User: The target is an ATP-cone domain-containing protein from Candidatus Saccharibacteria, possibly just one domain of it, and the binder is a nanobody.

Target sequence: MVDTMLVKRGGGLEAYDPAKLRSSLAAACKSVRAPEGEAETSAALAVARVERWLMGRPEVTTADIRRKAAEALVVYNPEAAYIYQQHKNIS

Starting nanobody: QVQLQESGGGLVQPGGSLRLSCAASGSTSSIKYMGWYRQPPGKQREWVATILSDGEIAYADSVKGRFAISRDNAKNTVYLQMNDLKPEDTAVYYCNAGWSGGESWGQGTQVTVSS

Here is the predicted structure of the unmutated complex.
Amino acid sequence: MVDTMLVKRGGGLEAYDPAKLRSSLAAACKSVRAPEGEAETSAALAVARVERWLMGRPEVTTADIRRKAAEALVVYNPEAAYIYQQHKNIS
Amino acid sequence: QVQLQESGGGLVQPGGSLRLSCAASGSTSSIKYMGWYRQPPGKQREWVATILSDGEIAYADSVKGRFAISRDNAKNTVYLQMNDLKPEDTAVYYCNAGWSGGESWGQGTQVTVSS
């Protein structure tokens, strides 16, 4: 459905991977002790919001998608969104 | 406490359909979300679909377009309509419900799609 490319800081391209994003957001939720069902649900809903924003955008930066993902996750778990923003190496 | 009872599992041919039901009882007014997970043979349990109390819905990519989750608020029951079933959909399907800081799981219902 979404075939957006991510422009990395070095200028390289990477295909958008919804499973990778969902996994990262779910991990953030679990790190603040969300139950498994809540973590998976929050992550999935946040990804859906990011994907609505991605529609019609062939390229975005990795910084853009990280920002949009955090904004989306705030809706469901603000503490997890904060943790997600603070971790440079969350994949 | 919320108790969950799944039903509707069974044996079906590829391409067929099944509808799973999950009835919630107990302190149901506090439920924020209900959903479905599945555990294929020899694999980890994986998320399938969720519906929030406000009606917002999400699906796993592998089932999007084939499965539909819905809720009957009067019966405190969620359904999973499964269409165009494939052998890889074979699993024990678990209902899940959650509230602030807690969640409950059903005991599961077996779905088998035989080729």
């Amino acid at each position: 459905m979404v075939d957006t490319m991510l422009v990395k800081r070095g200028g390289g391209l990477e295909a958008y991977d919804p499973a990778k994003l969902r996994s990262s957001l779910a991990a953030a939720c679990k790190s603040v002790r969300a139950p498994e069902g809540e973590a998976e649900t929050s992550a999935a809903l946040a990804v859906a919001r990011v994907e609505r924003w991605l529609m019609g955008r062939p390229e975005v930066t990795t910084a853009d998608i990280r920002r949009k993902a955090a904004e989306a996750l705030v809706v469901y778990n603000p503490e997890a969104a904060y943790i997600y923003q603070q971790h440079k190496n969350i994949s | 406490q919320v108790q969950l009872q799944e039903s509707g599992g069974g044996l079906v041919q590829p391409g067929g359909s099944l509808r799973l039901s999950c009835a919630a009882s107990g302190s149901t007014s506090s439920i924020k979300y209900m959903g479905w997970y599945r555990q294929p043979p020899g694999k980890q349990r994986e998320w399938v679909a969720t519906i929030l109390s406000d009606g917002e819905i999400a699906y796993a990519d592998s089932v999007k377009g084939r499965f539909a989750i819905s809720r009957d608020n009067a019966k405190n029951t969620v359904y999973l309509q499964m269409n165009d079933l494939k052998p890889e959909d074979t699993a024990v399907y678990y209902c899940n419900a959650g509230w602030s800081g807690g969640e409950s799981w059903g005991q599961g219902t077996q779905v088998t799609v035989s080729s």

Where do they meet?

Reply: The site is mostly helical, running from target Pro35 through acidic Glu36, Glu38 and Glu40 to Thr41, Ala44 and Leu45, with Tyr76 alongside. Numbering is sequential along each chain, not by an antibody scheme.

The binder's Tyr33 in CDR1 covers target Gly37 and Glu38. In CDR2, Thr50 hydrogen-bonds to target Thr41, Leu52 lies against Thr41 and Leu45, and Glu56 hydrogen-bonds to Tyr76. Glu103 in CDR3 bonds to the target backbone, and framework Arg45 forms a salt bridge with target Glu36. All structures and outcomes here are computed predictions, with no binding measured.

User: What do the binder substitutions I57K and N96F do?

Reply: Predicted binding is improved, and this mutant becomes the reference, the design that later substitutions build on. In CDR3, Phe96 rests against target Gly37, which Asn96 only grazed, while CDR2 position 57 still just brushes target Leu45. Binder Tyr33 loses contact with Gly37, and binder Tyr37 with Glu40, so the contacts offer no clear explanation.

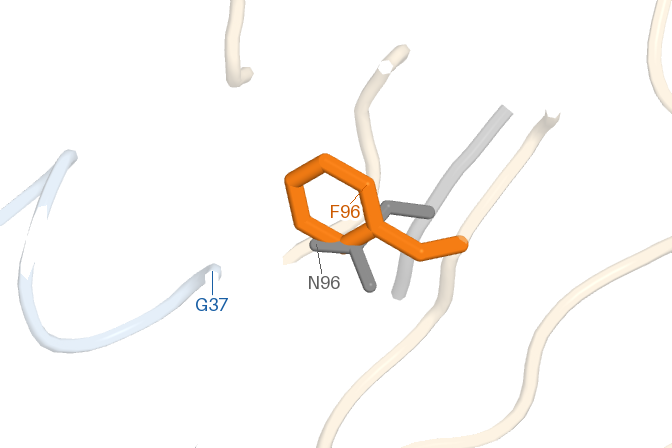
N96F beside target Gly37, with the old side chain gray, the new one orange and the target blue. Each close-up shows one of several predicted models, with close polar atoms joined by dashes; only those that persist from model to model count as bonds in the text.

User: What about Y33Q with E103Q?

Reply: Computed binding goes down sharply, with no reliable placement of the nanobody, so the reference stays. Tyr33 lay against target Glu38, while Glu103 bonded to the backbone of Gly37 and Glu38. Losing either the ring or the charged hydrogen-bond acceptor could be responsible.

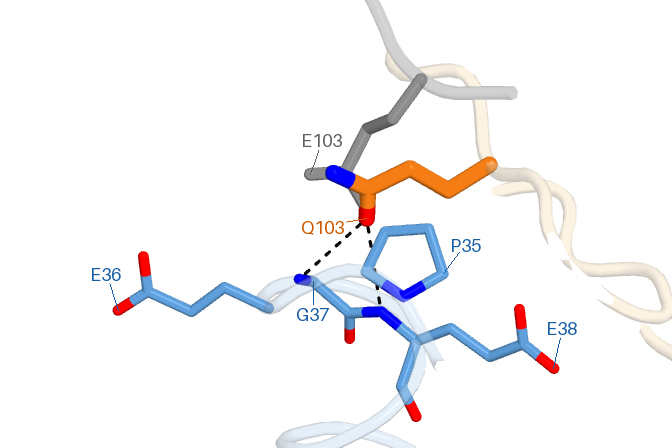
E103Q near target Pro35, Glu36, Gly37 and Glu38.

User: And K57Y with F96Q?

Reply: Predicted binding is weaker. Tyr57 remains marginal at target Leu45, and Gln96 gives up the phenylalanine's packing on Gly37. Binder Tyr33 gains contacts and Glu56 gains a salt bridge to target Arg49, but these apparently do not compensate.

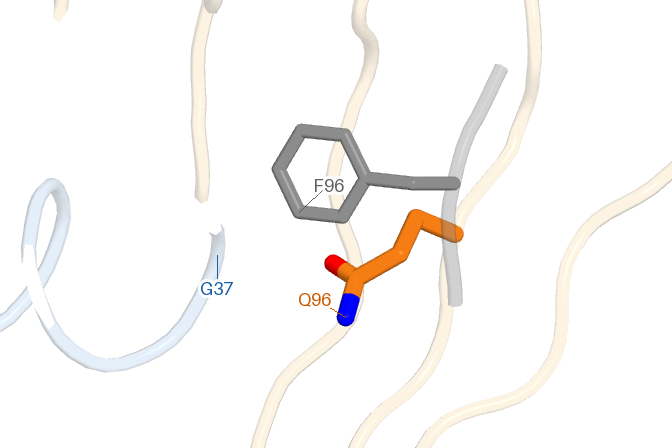
F96Q next to target Gly37.

User: How does the mutant with L52F and K57G fare?

Reply: The modelled interaction gets much weaker. Phe52 reaches target Thr41 as well as Leu45, and position 57 stays peripheral, so lost contacts are not the explanation. The ring may fit awkwardly, or glycine may loosen CDR2.

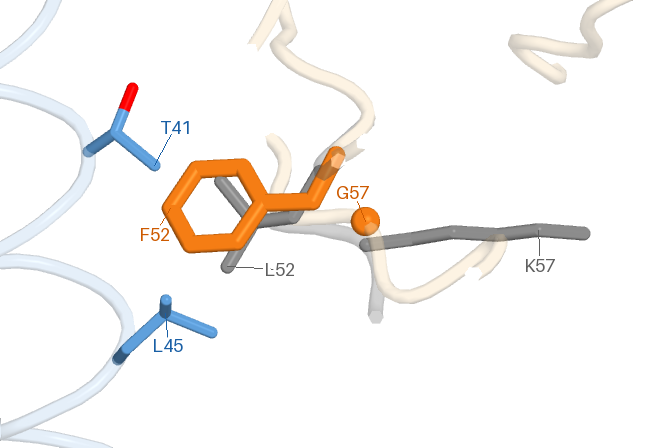
L52F and K57G with target Thr41 and Leu45.

User: What happens with L52I, D54S and G102S?

Reply: Computed binding goes up, making this the new reference. Ile52 keeps leucine's hydrophobic contact with target Leu45, Ser54 makes no lasting contact, and Ser102 now grazes Pro35. Binder Glu56 shifts its packing from Leu45 to Tyr76 and forms a salt bridge with target Arg49. That pairing may help, as may removing a negative charge near an acidic target, but no single substitution can be credited.

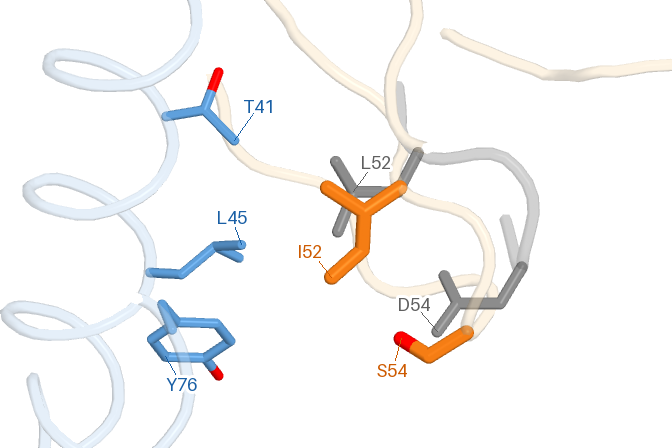
L52I and D54S with target Thr41, Leu45 and Tyr76.

User: What about E56P, F96Q and G101V?

Reply: Predicted binding is greatly reduced, and no dependable complex emerges. Proline cannot reproduce Glu56's bonds to target Arg49 and Tyr76. The mutant also removes the ring at target Gly37 and adds bulk near Pro35 and Glu38, leaving several possible causes.

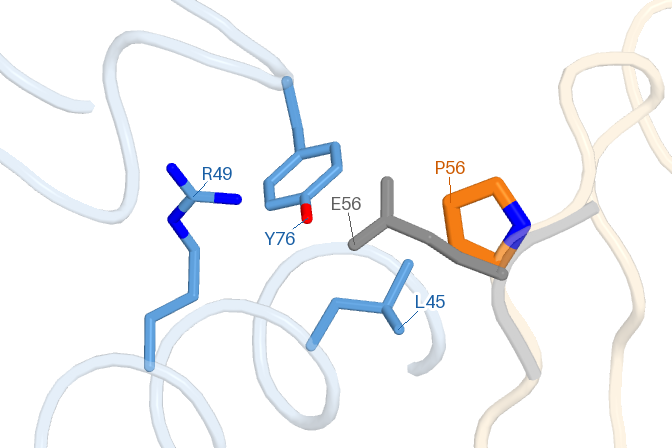
E56P near target Leu45, Arg49 and Tyr76.

User: And T50Y with S102I?

Reply: This pair is expected to reduce affinity severely, and the binding arrangement becomes uncertain. Thr50 sat against target Thr41 and hydrogen-bonded to it, in a space that may be too tight for tyrosine. Ser102 only brushed Pro35, though isoleucine there could contribute.

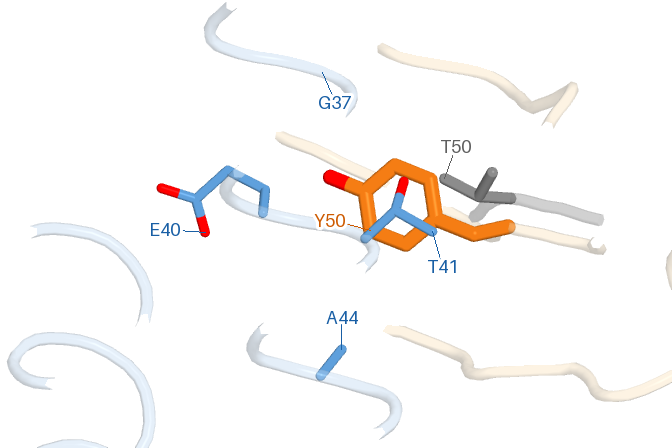
T50Y among target Gly37, Glu40, Thr41 and Ala44.

User: What do K57I and F96N do?

Reply: Predicted binding is stronger, and this mutant, which restores two starting residues, becomes the reference. Position 57 still grazes target Leu45. Asn96 largely withdraws from Gly37, while binder Tyr33 gains packing on Gly37 and Thr41 and a hydrogen bond to the Glu38 backbone. Binder Tyr37 loses its contacts with Glu36 and Gly37. The opposite substitutions helped earlier, so their effect appears to depend on the surrounding residues.

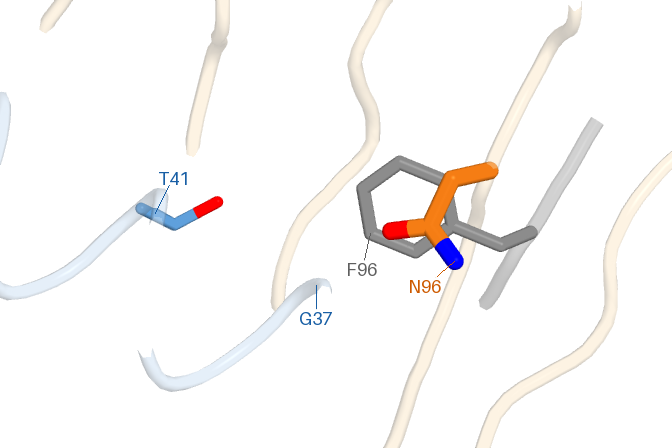
F96N beside target Gly37 and Thr41.

User: How about E56I, N96H and G101A?

Reply: Computed binding drops steeply, leaving no trustworthy pose. Isoleucine cannot supply Glu56's salt bridge to target Arg49 or its hydrogen bond to Tyr76. The two CDR3 substitutions also enlarge residues that only skimmed the target.

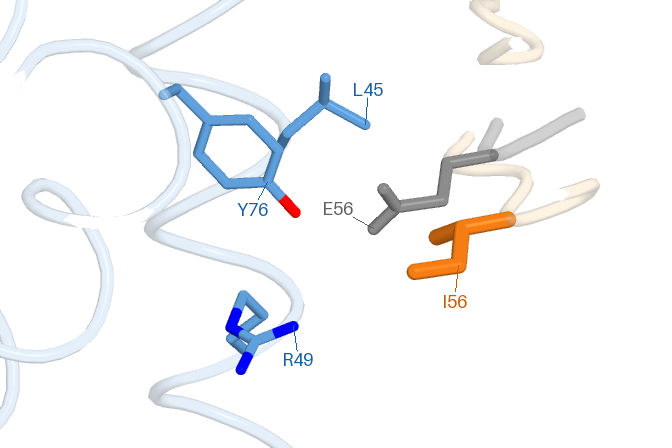
E56I with target Leu45, Arg49 and Tyr76.

User: What comes of Y33W with E56K?

Reply: Predicted binding is far weaker. Trp33 still covers target Gly37 and Glu38 but lacks tyrosine's backbone hydrogen bond and Thr41 contact. Lys56 keeps none of glutamate's contacts, plausibly because target Arg49 repels it.

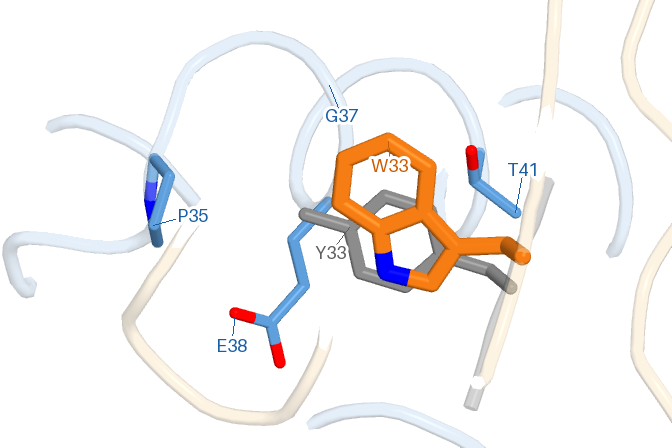
Y33W beside target Pro35, Gly37, Glu38 and Thr41.

User: And Y33V with E56D?

Reply: The modelled interaction weakens greatly, and the nanobody has no well-defined position. Both side chains get shorter. Valine probably cannot span target Gly37, Glu38 and Thr41, and aspartate may fall short of Arg49 and Tyr76.

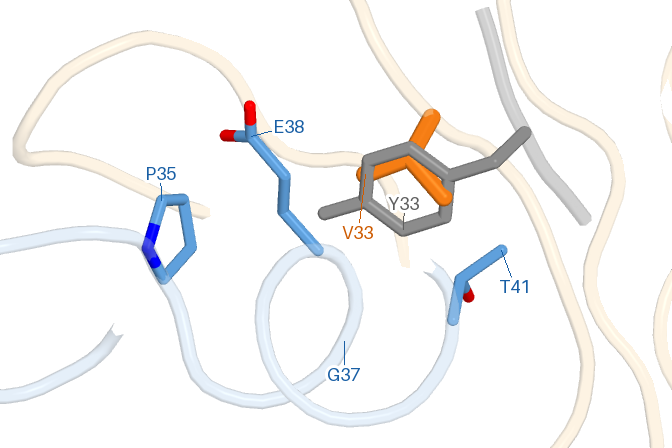
Y33V near target Pro35, Gly37, Glu38 and Thr41.

User: What about I52M with E56P?

Reply: Predicted binding is reduced. Met52 maintains the contact with target Leu45, but Pro56 only grazes that residue and loses Arg49 and Tyr76. Those missing interactions are a likely cause, despite a new hydrogen bond from the binder's Gly101 backbone to target Glu38.

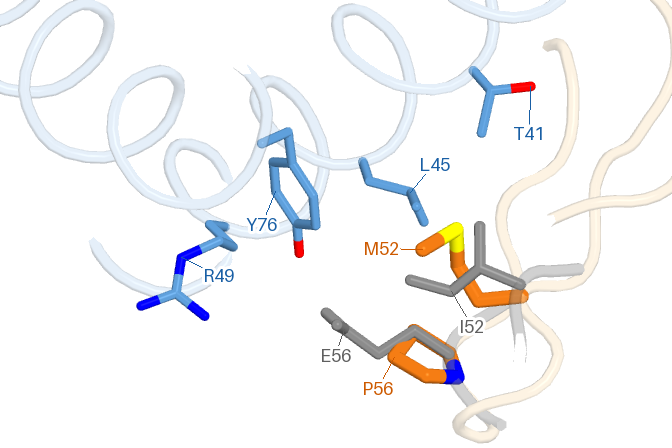
E56P and I52M with target Thr41, Leu45, Arg49 and Tyr76.

User: How do I52L, S54D and E56D fare?

Reply: Computed binding goes down a long way. Leu52 still meets target Leu45 and position 54 stays out of contact, but Asp56 loses glutamate's hold on Leu45, Arg49 and Tyr76. This suggests that reach matters as well as charge, although the two reversions may share responsibility.

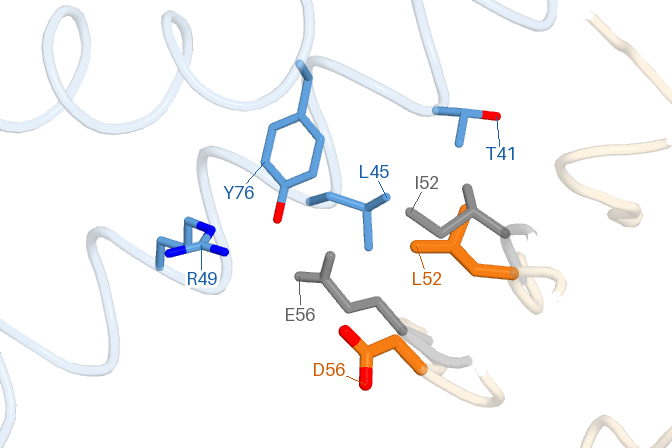
E56D and I52L near target Thr41, Leu45, Arg49 and Tyr76.

User: What happens with Y33M, I52D and E56R?

Reply: They are expected to reduce affinity sharply. Arg56 puts a positive charge near target Arg49 and Arg52, probably turning attraction into repulsion. Asp52 leaves hydrophobic Leu45 for Tyr76, and Met33 moves off Gly37 and Glu38 to lie against Thr41, Leu45 and Tyr76. The binder's Arg45 salt bridge and Thr50 hydrogen bond also disappear.

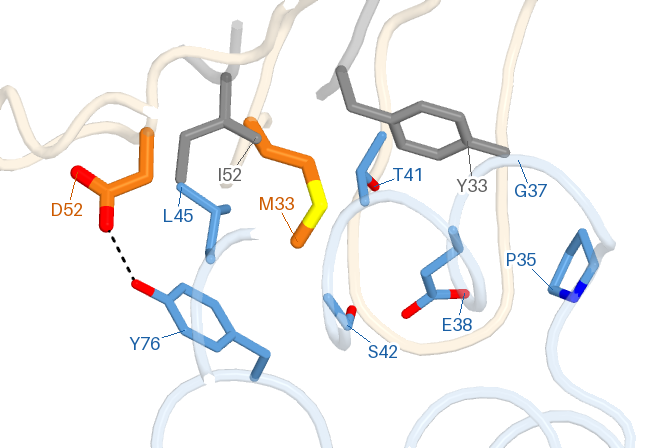
Y33M and I52D with target residues including Gly37, Glu38, Thr41, Leu45 and Tyr76.

User: And Y33L with S102A?

Reply: Predicted binding is much weaker. Leu33 touches target Gly37 and Glu38 but loses Thr41 and the backbone hydrogen bond, and binder Glu56 loses its salt bridge. Ala102 brushes Pro35 just as serine did, which makes the missing tyrosine the likelier cause.

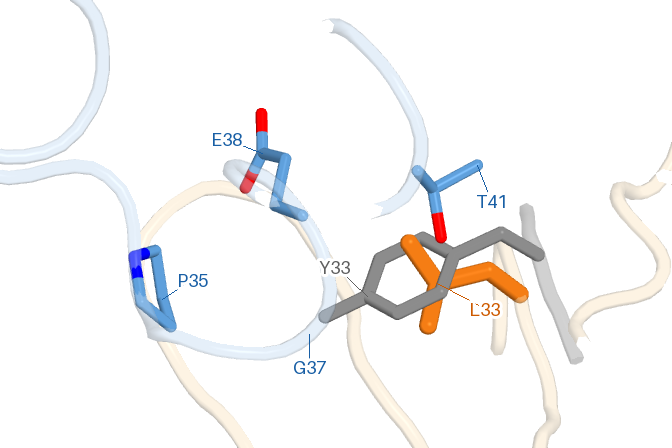
Y33L beside target Pro35, Gly37, Glu38 and Thr41.

User: What about Y33W, T50L and N96G?

Reply: The modelled interaction gets far weaker. Trp33 and Leu50 preserve the packing but not the hydrogen bonds to the target's Glu38 backbone and Thr41, hinting that packing alone is insufficient. Gly96 loses a faint contact with Gly37, and binder Arg45 no longer pairs with target Glu36.

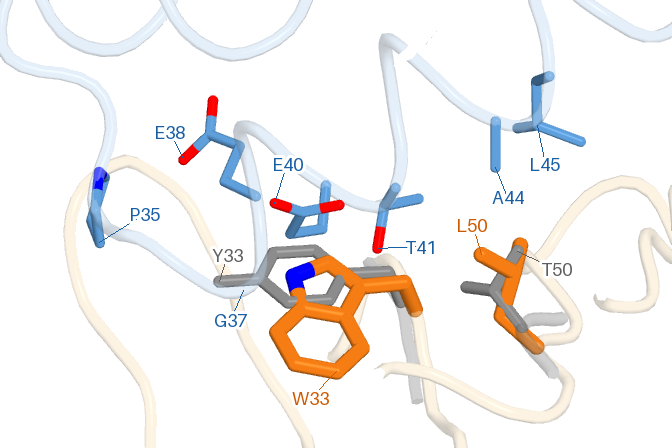
Y33W and T50L with target residues including Gly37, Glu38, Thr41 and Leu45.

User: What do Y33T, A58V and N96L do?

Reply: Computed binding falls heavily. Thr33 retains only a slight touch on target Thr41, probably being too short to replace the ring, and the binder's Arg45 salt bridge is lost. In CDR2, Val58 adds target Leu45 to alanine's Ala44 contact, while Leu96 remains marginal at Gly37.

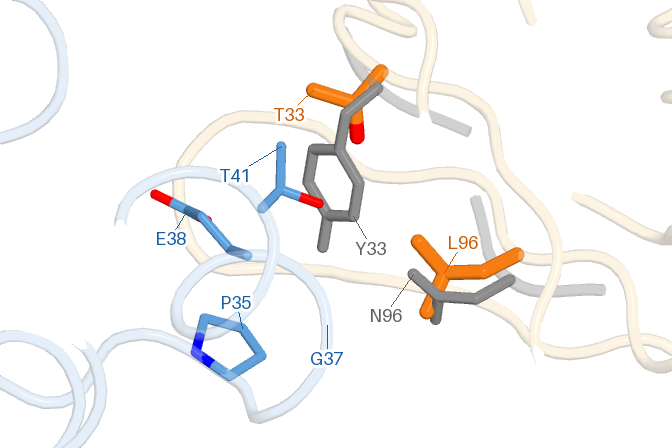
Y33T and N96L near target Pro35, Gly37, Glu38 and Thr41.

User: And Y33F, T50Y and E56N?

Reply: Predicted binding is greatly reduced, with no reliable complex to inspect. Phe33 lacks the hydroxyl that presumably bonds to the target's Glu38 backbone, Tyr50 may crowd Thr41, and Asn56 has no charge to pair with Arg49. Their effects cannot be separated.

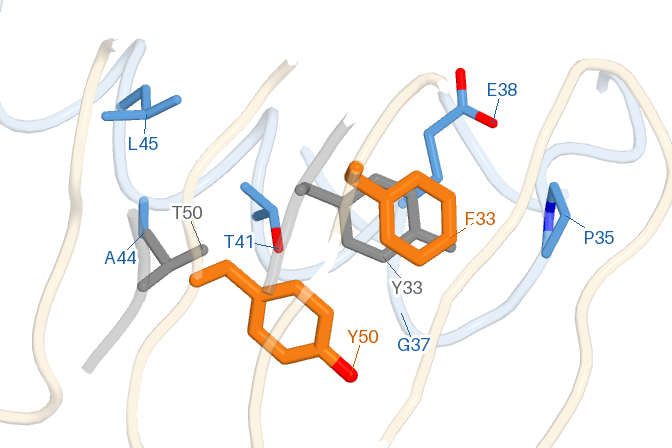
Y33F and T50Y with target residues including Gly37, Glu38, Thr41 and Ala44.

User: Which design is best overall?

Reply: The reference reached with K57I and F96N is best, and its predicted binding is much stronger than that of the starting nanobody. Its interface is confidently modelled, and its only net substitutions are L52I, D54S and G102S.

Final nanobody: QVQLQESGGGLVQPGGSLRLSCAASGSTSSIKYMGWYRQPPGKQREWVATIISSGEIAYADSVKGRFAISRDNAKNTVYLQMNDLKPEDTAVYYCNAGWSGSESWGQGTQVTVSS

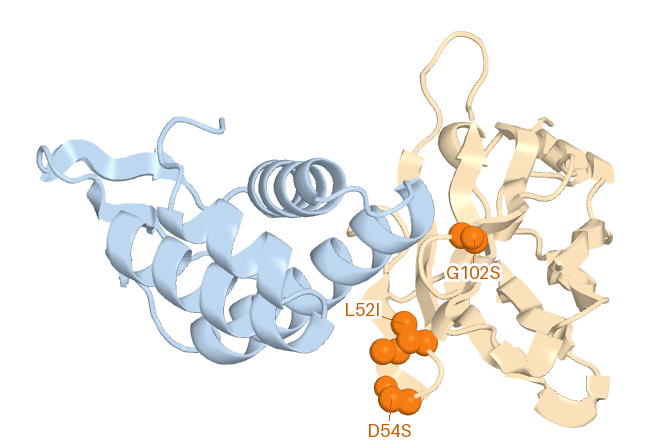
The final complex, with the target pale blue, the binder pale orange and side chains that differ from the start as orange spheres.

User: What does this target want from a binder?

Reply: The predictions favor side chains that combine packing with well-placed polar bonds. Binder Tyr33 covers target Gly37, Glu38 and Thr41 while bonding to the backbone. Small, polar Thr50 bonds to target Thr41, and Glu56 has the length and charge to engage target Arg49 and Tyr76. Position 52 suits an aliphatic residue against target Leu45, with isoleucine favored alongside Ser54 and Ser102.

Around these, binder Glu103 bonds to the target backbone at Glu36 and Gly37. Framework Arg45 and Lys64 pair with target Glu36 and Glu51, and binder Tyr37, Trp47 and Trp105 add packing, although no mutant tests those framework residues.

The predictions disfavor replacing Tyr33, adding bulk at position 50, and shortening Glu56 or removing or reversing its charge. Mutants with phenylalanine or aspartate at 52, or glutamine at 103, also fare poorly. Every mutant combines substitutions, so each of these preferences is an inference.